Biochemist: A lone tyrosine is the only aromatic residue at this site on a Pseudomonadota lipoprotein with a Yx(FWY)xxD motif.

The target is: MRKLTLATVLSMLISAPLFAAPAMTGDSTKGEILTDAQGMSLYTFDKDSNGLSACYDACAQNWPPLLAEAGAEADGDFAISERSDGGLQWTYKGAPLYGFVKDQQAGDITGDGVKDVWHLARP

The starting antibody Fv, numbered sequentially along each chain, is: VH: EVQLVQSGAEVKKPGSSVKVSCKASGGTLSGSSVSWVRQAPGQGLEWMGVIIPILGIINYAQKFQGRVTITADESTSTAYMELSSLRSEDTAVYYCARKDLIKERRVSWGQGTLVTVSS VL: NFMLTQPHSVSESPGKTVTISCTRSSGDIRYFYVQWYQQRPGSAPTTVIYETRKRPSGVPDRFSGSIDSSSNSASLTISGLKTEDEADYYCQSAGNSNFKRVFGGGTKLTVL

Here is the predicted structure of the unmutated complex.
Amino acid sequence: MRKLTLATVLSMLISAPLFAAPAMTGDSTKGEILTDAQGMSLYTFDKDSNGLSACYDACAQNWPPLLAEAGAEADGDFAISERSDGGLQWTYKGAPLYGFVKDQQAGDITGDGVKDVWHLARP
Amino acid sequence: EVQLVQSGAEVKKPGSSVKVSCKASGGTLSGSSVSWVRQAPGQGLEWMGVIIPILGIINYAQKFQGRVTITADESTSTAYMELSSLRSEDTAVYYCARKDLIKERRVSWGQGTLVTVSS
Amino acid sequence: NFMLTQPHSVSESPGKTVTISCTRSSGDIRYFYVQWYQQRPGSAPTTVIYETRKRPSGVPDRFSGSIDSSSNSASLTISGLKTEDEADYYCQSAGNSNFKRVFGGGTKLTVL
């Protein structure tokens, strides 16, 4: 009686956790942009510098930061910046990322050019 | 490493003011937050306020609002805390605590300044 | 407004492991960094953990920080306890507005 030794290749599916990128690329009427997971447009603020947000209080109520968890790790061009009030915010290529409360649905880009200091975040 | 050196101990009378200095060496204050924290004898750490010079932010704990003034002189890399209308319960060690917001984000502490308020 | 609650004291024998908890009363602790400071009698505090899990240069790797989201708490864990670890330990975190910094009440660690 020949016993077949099935070498069970135990493929340890070390599933690397599926990285849910903090932002995605989406199309807009002004070209490719970064969006959150719901497809809402993301923005950068010209008064930010060195990865530090300058947008707090009423500014942050209108332009909510793209929040990060304390356990999140930098991935490619995305990194985490601690806001000076202690909140954690995603950055892209060193620029902190924000939403805009007047955007009502995915595809809205109403924050672009506001006060000449708010711009669509671009890949 | 950035080191923080504070001004020396002070003995003050009730109703007077004290101004404590905190000089950073090996770094600047422009990319930092500087908090002031006090510790009464046998007690825990109590946050008083923060200055963030690059953002133009100064904020105080509600308890000290109206009595505390926090400033910074970036040319000398020195932060200051002034507490007015001193009472005996303001007797404490006063610390500055600096956090580099750009590169190394850990907090560094000054050596502390004992302020004694007695009549 | 939020508070950080620590046990008043903990004790453990040399060579053993101790964990000091820090419970946040409101706001999800996953979204805020936690610092841990060591203070020996008569000395200024020093940082042993920052950004929840990171050790400054010169801090031994037997010090570690962690979060338990189900209890909304952070922990400082010290393994291989040494008598030199006997100190007060404070956690500290921040709120999302008013630039407020909050300290826990402190934990006295005794190494017996």

How do they meet?

Structural biologist: The structures and binding outcomes are all predictions, with no affinity measurements behind them. I'll call antibody residues heavy or light; the rest are the target's. That tyrosine, Tyr56, lies against heavy Leu55, heavy Ile57 and light Phe99. Salt bridges join heavy Lys99 to Glu82 and light Arg30 to Glu69.

Biochemist: Heavy Leu55, in CDR-H2, rests on Ala54 and Tyr56. What does L55F do?

Structural biologist: Predicted binding is essentially unchanged, so the parent stays. The ring covers Leu52, Ser53 and Ala54, apparently trading one patch for another.

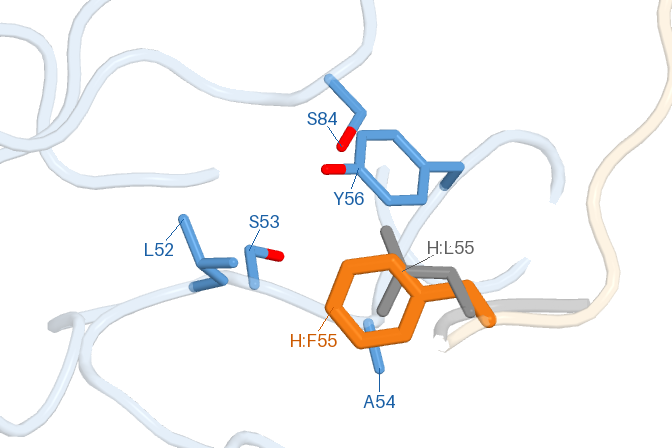
Heavy L55F near Leu52, Ala54 and Tyr56, with the old side chain gray, the new orange and target residues blue. Dashes in these pictures mark polar contacts in a single prediction; only those that persist from model to model count as bonds in the text.

Biochemist: And heavy I102Q with light N96K? The CDR-H3 isoleucine packs against Asn50 and Leu52; the CDR-L3 asparagine grazes Asp85.

Structural biologist: That mutant ranks far worse, with no reliable pose. Polar glutamine may suit Leu52 poorly, but either mutation could be responsible.

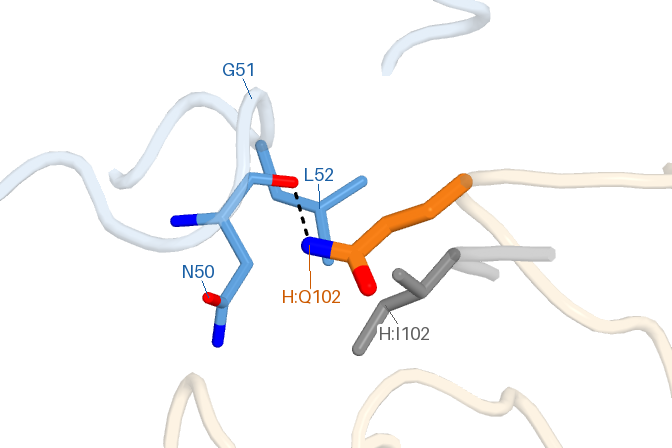
Heavy I102Q beside Asn50, Gly51 and Leu52.

Biochemist: Light Gly95, in CDR-L3, brushes Asp85 and Gly86. What about G95E?

Structural biologist: It is predicted to weaken binding greatly. The pose is uncertain, but glutamate would bring bulk and negative charge beside an aspartate.

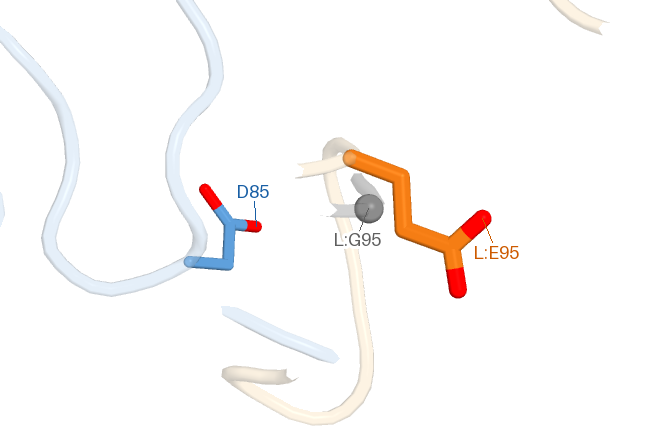
Light G95E beside Asp85.

Biochemist: In that loop, light Ala94 skims Asp85 and Gly86, while light Phe99 lies on Tyr56, Ser84 and Asp85. How does A94R with F99L fare?

Structural biologist: It scores far below the parent and has no trustworthy placement. Arginine may crowd the loop, or leucine may cover less than the ring.

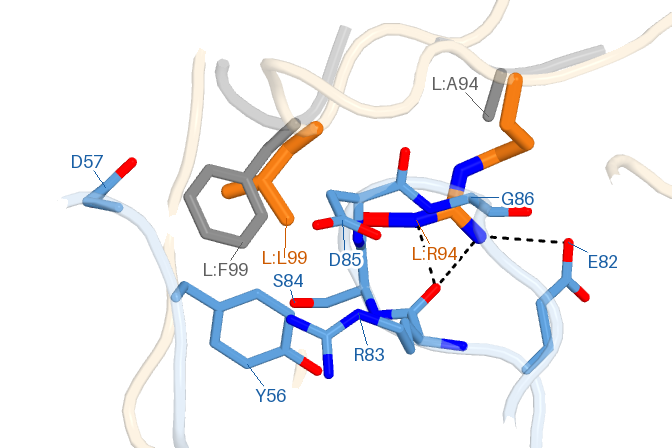
Light A94R and F99L with Tyr56 and the stretch from Glu82 to Gly86.

Biochemist: Light Tyr33, in CDR-L1, contacts Ala70, Glu82 and Leu88. What happens with Y33N?

Structural biologist: Predicted binding is reduced. No clear pose emerges, though asparagine is probably too short and polar to span that surface.

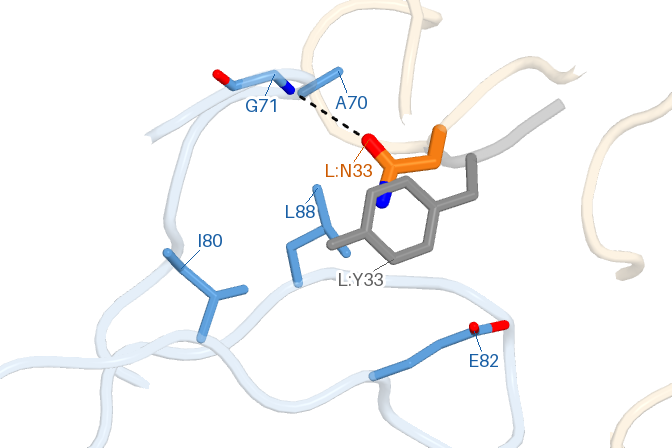
Light Y33N near Ala70, Glu82 and Leu88.

Biochemist: Suppose light G95F, beside Asp85, comes with light F99M, replacing the ring on Tyr56?

Structural biologist: Together they are predicted to impair binding severely, leaving the geometry unresolved. Crowding near Asp85 and lost aromatic packing are both plausible.

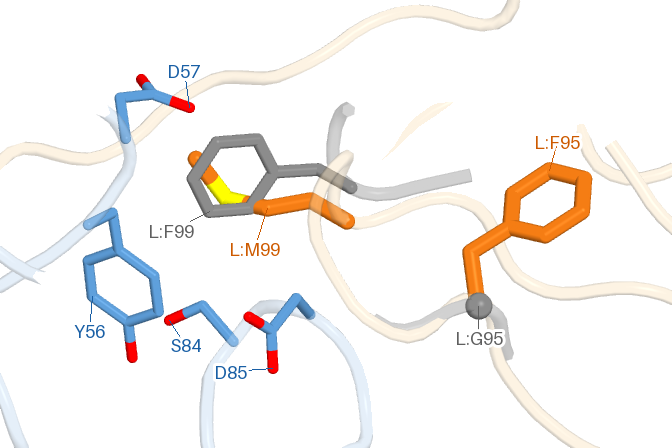
Light G95F and F99M near Tyr56, Ser84 and Asp85.

Biochemist: Take heavy I54G, heavy L101A and light G95R. The isoleucine grazes Ser49, Asn50 and Leu52, the leucine presses on Leu52, and the glycine borders Asp85.

Structural biologist: This mutant ranks far worse and lacks a dependable pose. Arginine might complement Asp85, but its bulk, or the loss of hydrophobic cover on Leu52, may outweigh that.

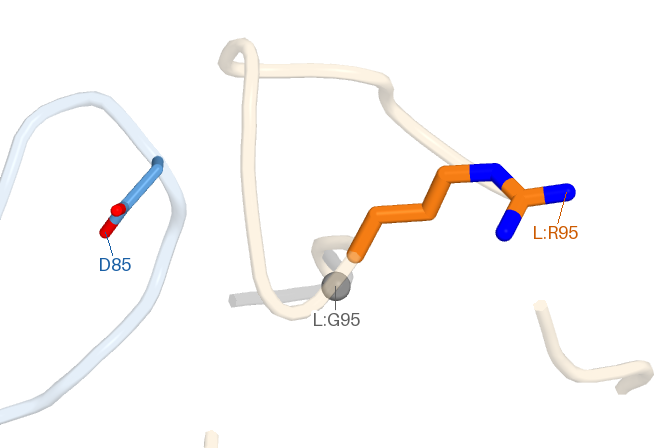
Light G95R beside Asp85, with the mutant laid onto the parent's pose.

Biochemist: Back at the leucine on Ala54 and Tyr56, what about heavy L55P?

Structural biologist: Predicted binding is sharply reduced, with no settled pose. Since phenylalanine is tolerated, I suspect proline's constrained backbone distorts CDR-H2.

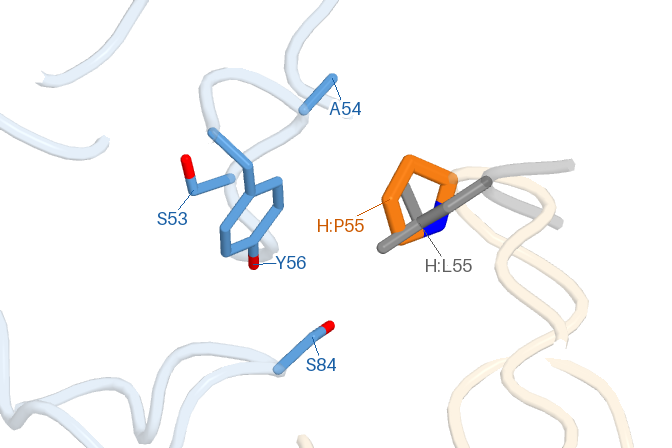
Heavy L55P near Ser53, Ala54, Tyr56 and Ser84.

Biochemist: Light Thr52, in CDR-L2, only just reaches Ala70. And T52K?

Structural biologist: It scores far below the parent. The complex can't be placed reliably, and that faint contact doesn't explain the drop.

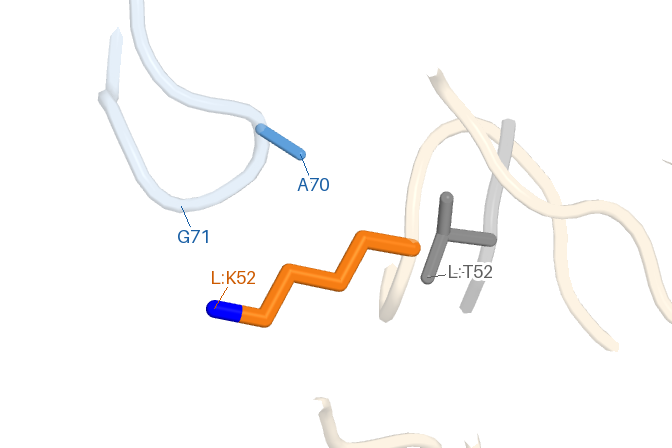
Light T52K beside Ala70 and Gly71.

Biochemist: How about heavy I54L, light Y31L and light G95S? The CDR-L1 tyrosine rests on Ala68 and Glu69 and hydrogen-bonds to Glu69; the other two make glancing contacts around Leu52 and Asp85.

Structural biologist: The mutant ranks about level, so the starting design remains the parent. All three new side chains touch the target only faintly and the hydrogen bond goes, but heavy Leu55 gains packing against Leu52, perhaps compensating. Small serine seems acceptable at light 95, at least in this company.

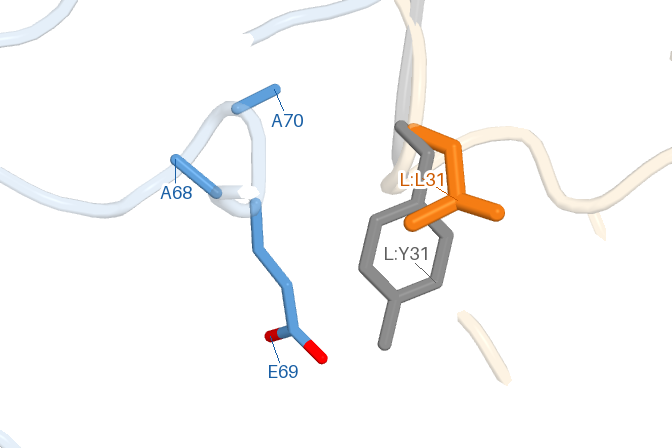
Light Y31L near Ala68, Glu69 and Ala70.

Biochemist: What if light Y31F replaces that same tyrosine, alongside heavy V34I at a CDR-H1 position with no stable target contact?

Structural biologist: The pair is predicted to strengthen binding, and this mutant becomes the parent. Phenylalanine keeps the packing on Ala68 and Glu69 without the hydrogen bond, suggesting the hydroxyl is dispensable. Heavy Ile34 still makes no lasting contact but could act indirectly, so neither gets sole credit.

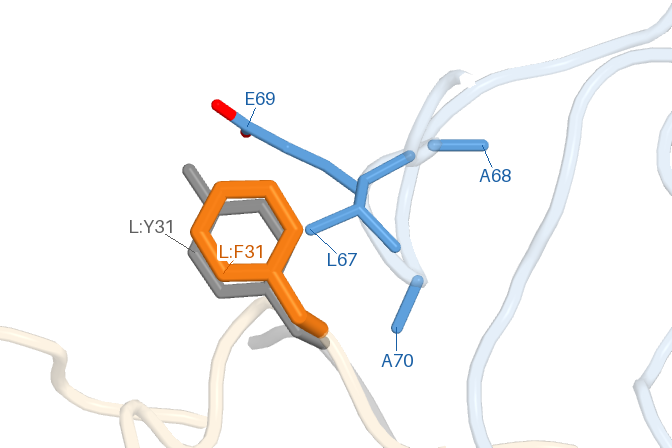
Light Y31F near Leu67, Ala68, Glu69 and Ala70.

Biochemist: Heavy Gly31, also in CDR-H1, has no consistent contact either. What does G31L do?

Structural biologist: It ranks better and is carried forward. Leucine just brushes Asn50, while heavy Arg105 loses a hydrogen bond to the Ile80 backbone. Those contacts don't account for the gain.

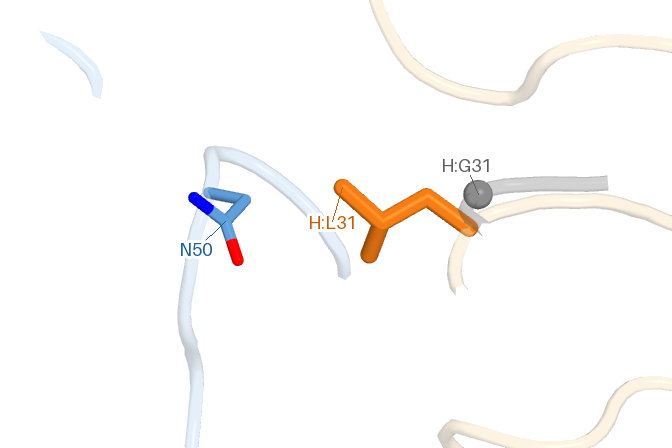
Heavy G31L beside Asn50.

Biochemist: And light N96G, at the asparagine grazing Asp85?

Structural biologist: Predicted binding is improved, so it joins the parent. Contact with Asp85 stays marginal; glycine may let CDR-L3 settle more comfortably against the target's loop.

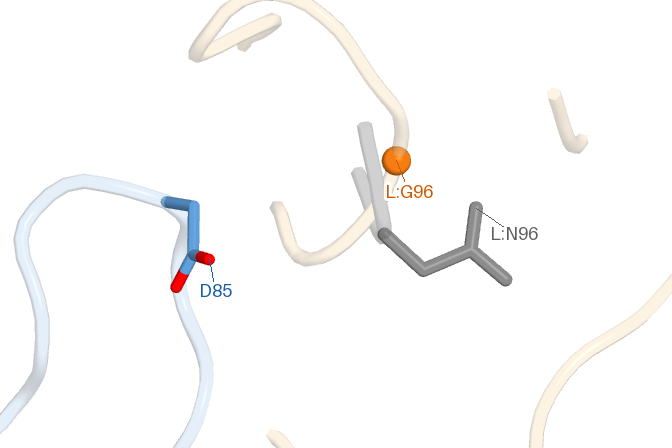
Light N96G beside Asp85.

Biochemist: Light Phe32, in CDR-L1, lies over Gly86 and Gly87. How does F32E compare?

Structural biologist: It scores far below the parent and is dropped. Glutamate packs only against Gly86. Glycines expose flat backbone that suits a ring, and nearby Asp85 may repel an acid.

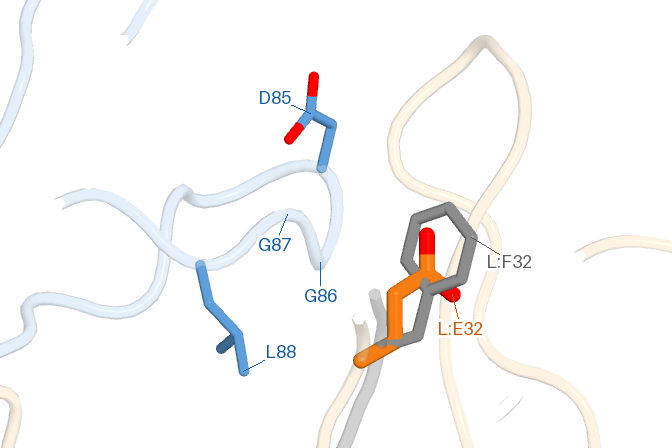
Light F32E with Asp85, Gly86, Gly87 and Leu88.

Biochemist: Consider heavy S33D, L55H and R106F together. Heavy Leu55 now only skims Ser53, Tyr56 and Ser84; the other two, in CDR-H1 and CDR-H3, have no persistent contacts.

Structural biologist: They are predicted to improve binding, and all are kept. Histidine packs against Ser53, Ala54 and Tyr56, and hydrogen-bonds to the Ser53 backbone and to Ser84. A polar ring plausibly suits this serine-lined patch. The other two remain without steady contacts, but may still contribute.

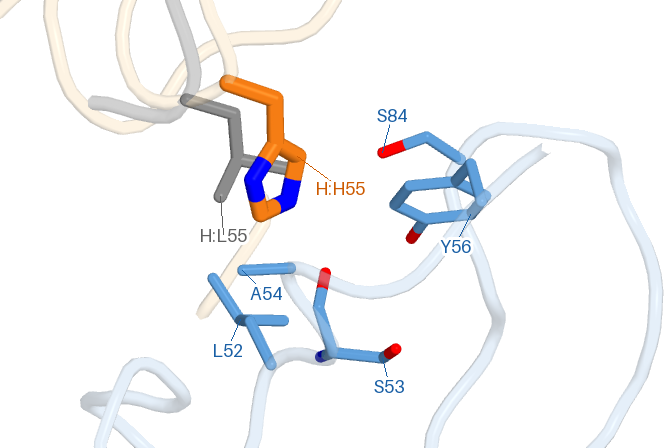
Heavy L55H among Leu52, Ser53, Ala54, Tyr56 and Ser84.

Biochemist: Which design is best overall?

Structural biologist: That one, carrying heavy G31L, S33D, V34I, L55H and R106F with light Y31F and N96G. It ranks far better than the start, and its interface is confidently modelled.

Its sequence is: VH: EVQLVQSGAEVKKPGSSVKVSCKASGGTLSLSDISWVRQAPGQGLEWMGVIIPIHGIINYAQKFQGRVTITADESTSTAYMELSSLRSEDTAVYYCARKDLIKERFVSWGQGTLVTVSS VL: NFMLTQPHSVSESPGKTVTISCTRSSGDIRFFYVQWYQQRPGSAPTTVIYETRKRPSGVPDRFSGSIDSSSNSASLTISGLKTEDEADYYCQSAGGSNFKRVFGGGTKLTVL

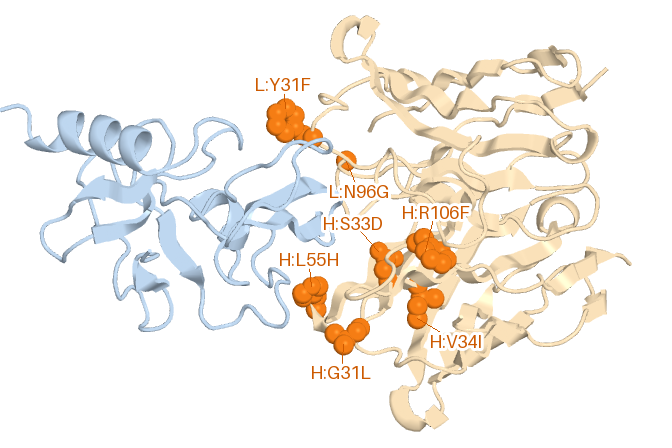
The final complex, with the target pale blue, the antibody pale orange and side chains that differ from the start as orange spheres.

Biochemist: So what does this target want from a binder?

Structural biologist: The predictions favor light-chain aromatic rings: position 31 on Ala68 and Glu69, 32 over Gly86 and Gly87, 33 across Ala70, Glu82 and Leu88, and probably 99 against Tyr56. At heavy 55, they lean toward a ring that both packs and hydrogen-bonds.

The best model also keeps hydrophobic heavy Leu101 and Ile102 on Leu52. Heavy Lys99 and light Arg30 pair with Glu82 and Glu69, while heavy Ile52 and light Arg101 hold Ser84, though no mutant tests those four.

Near Asp85, the predictions favor small residues: glycine or perhaps serine at light 95, and glycine at light 96. They argue against glutamate at light 32 or 95, asparagine at light 33, lysine at light 52 and proline at heavy 55.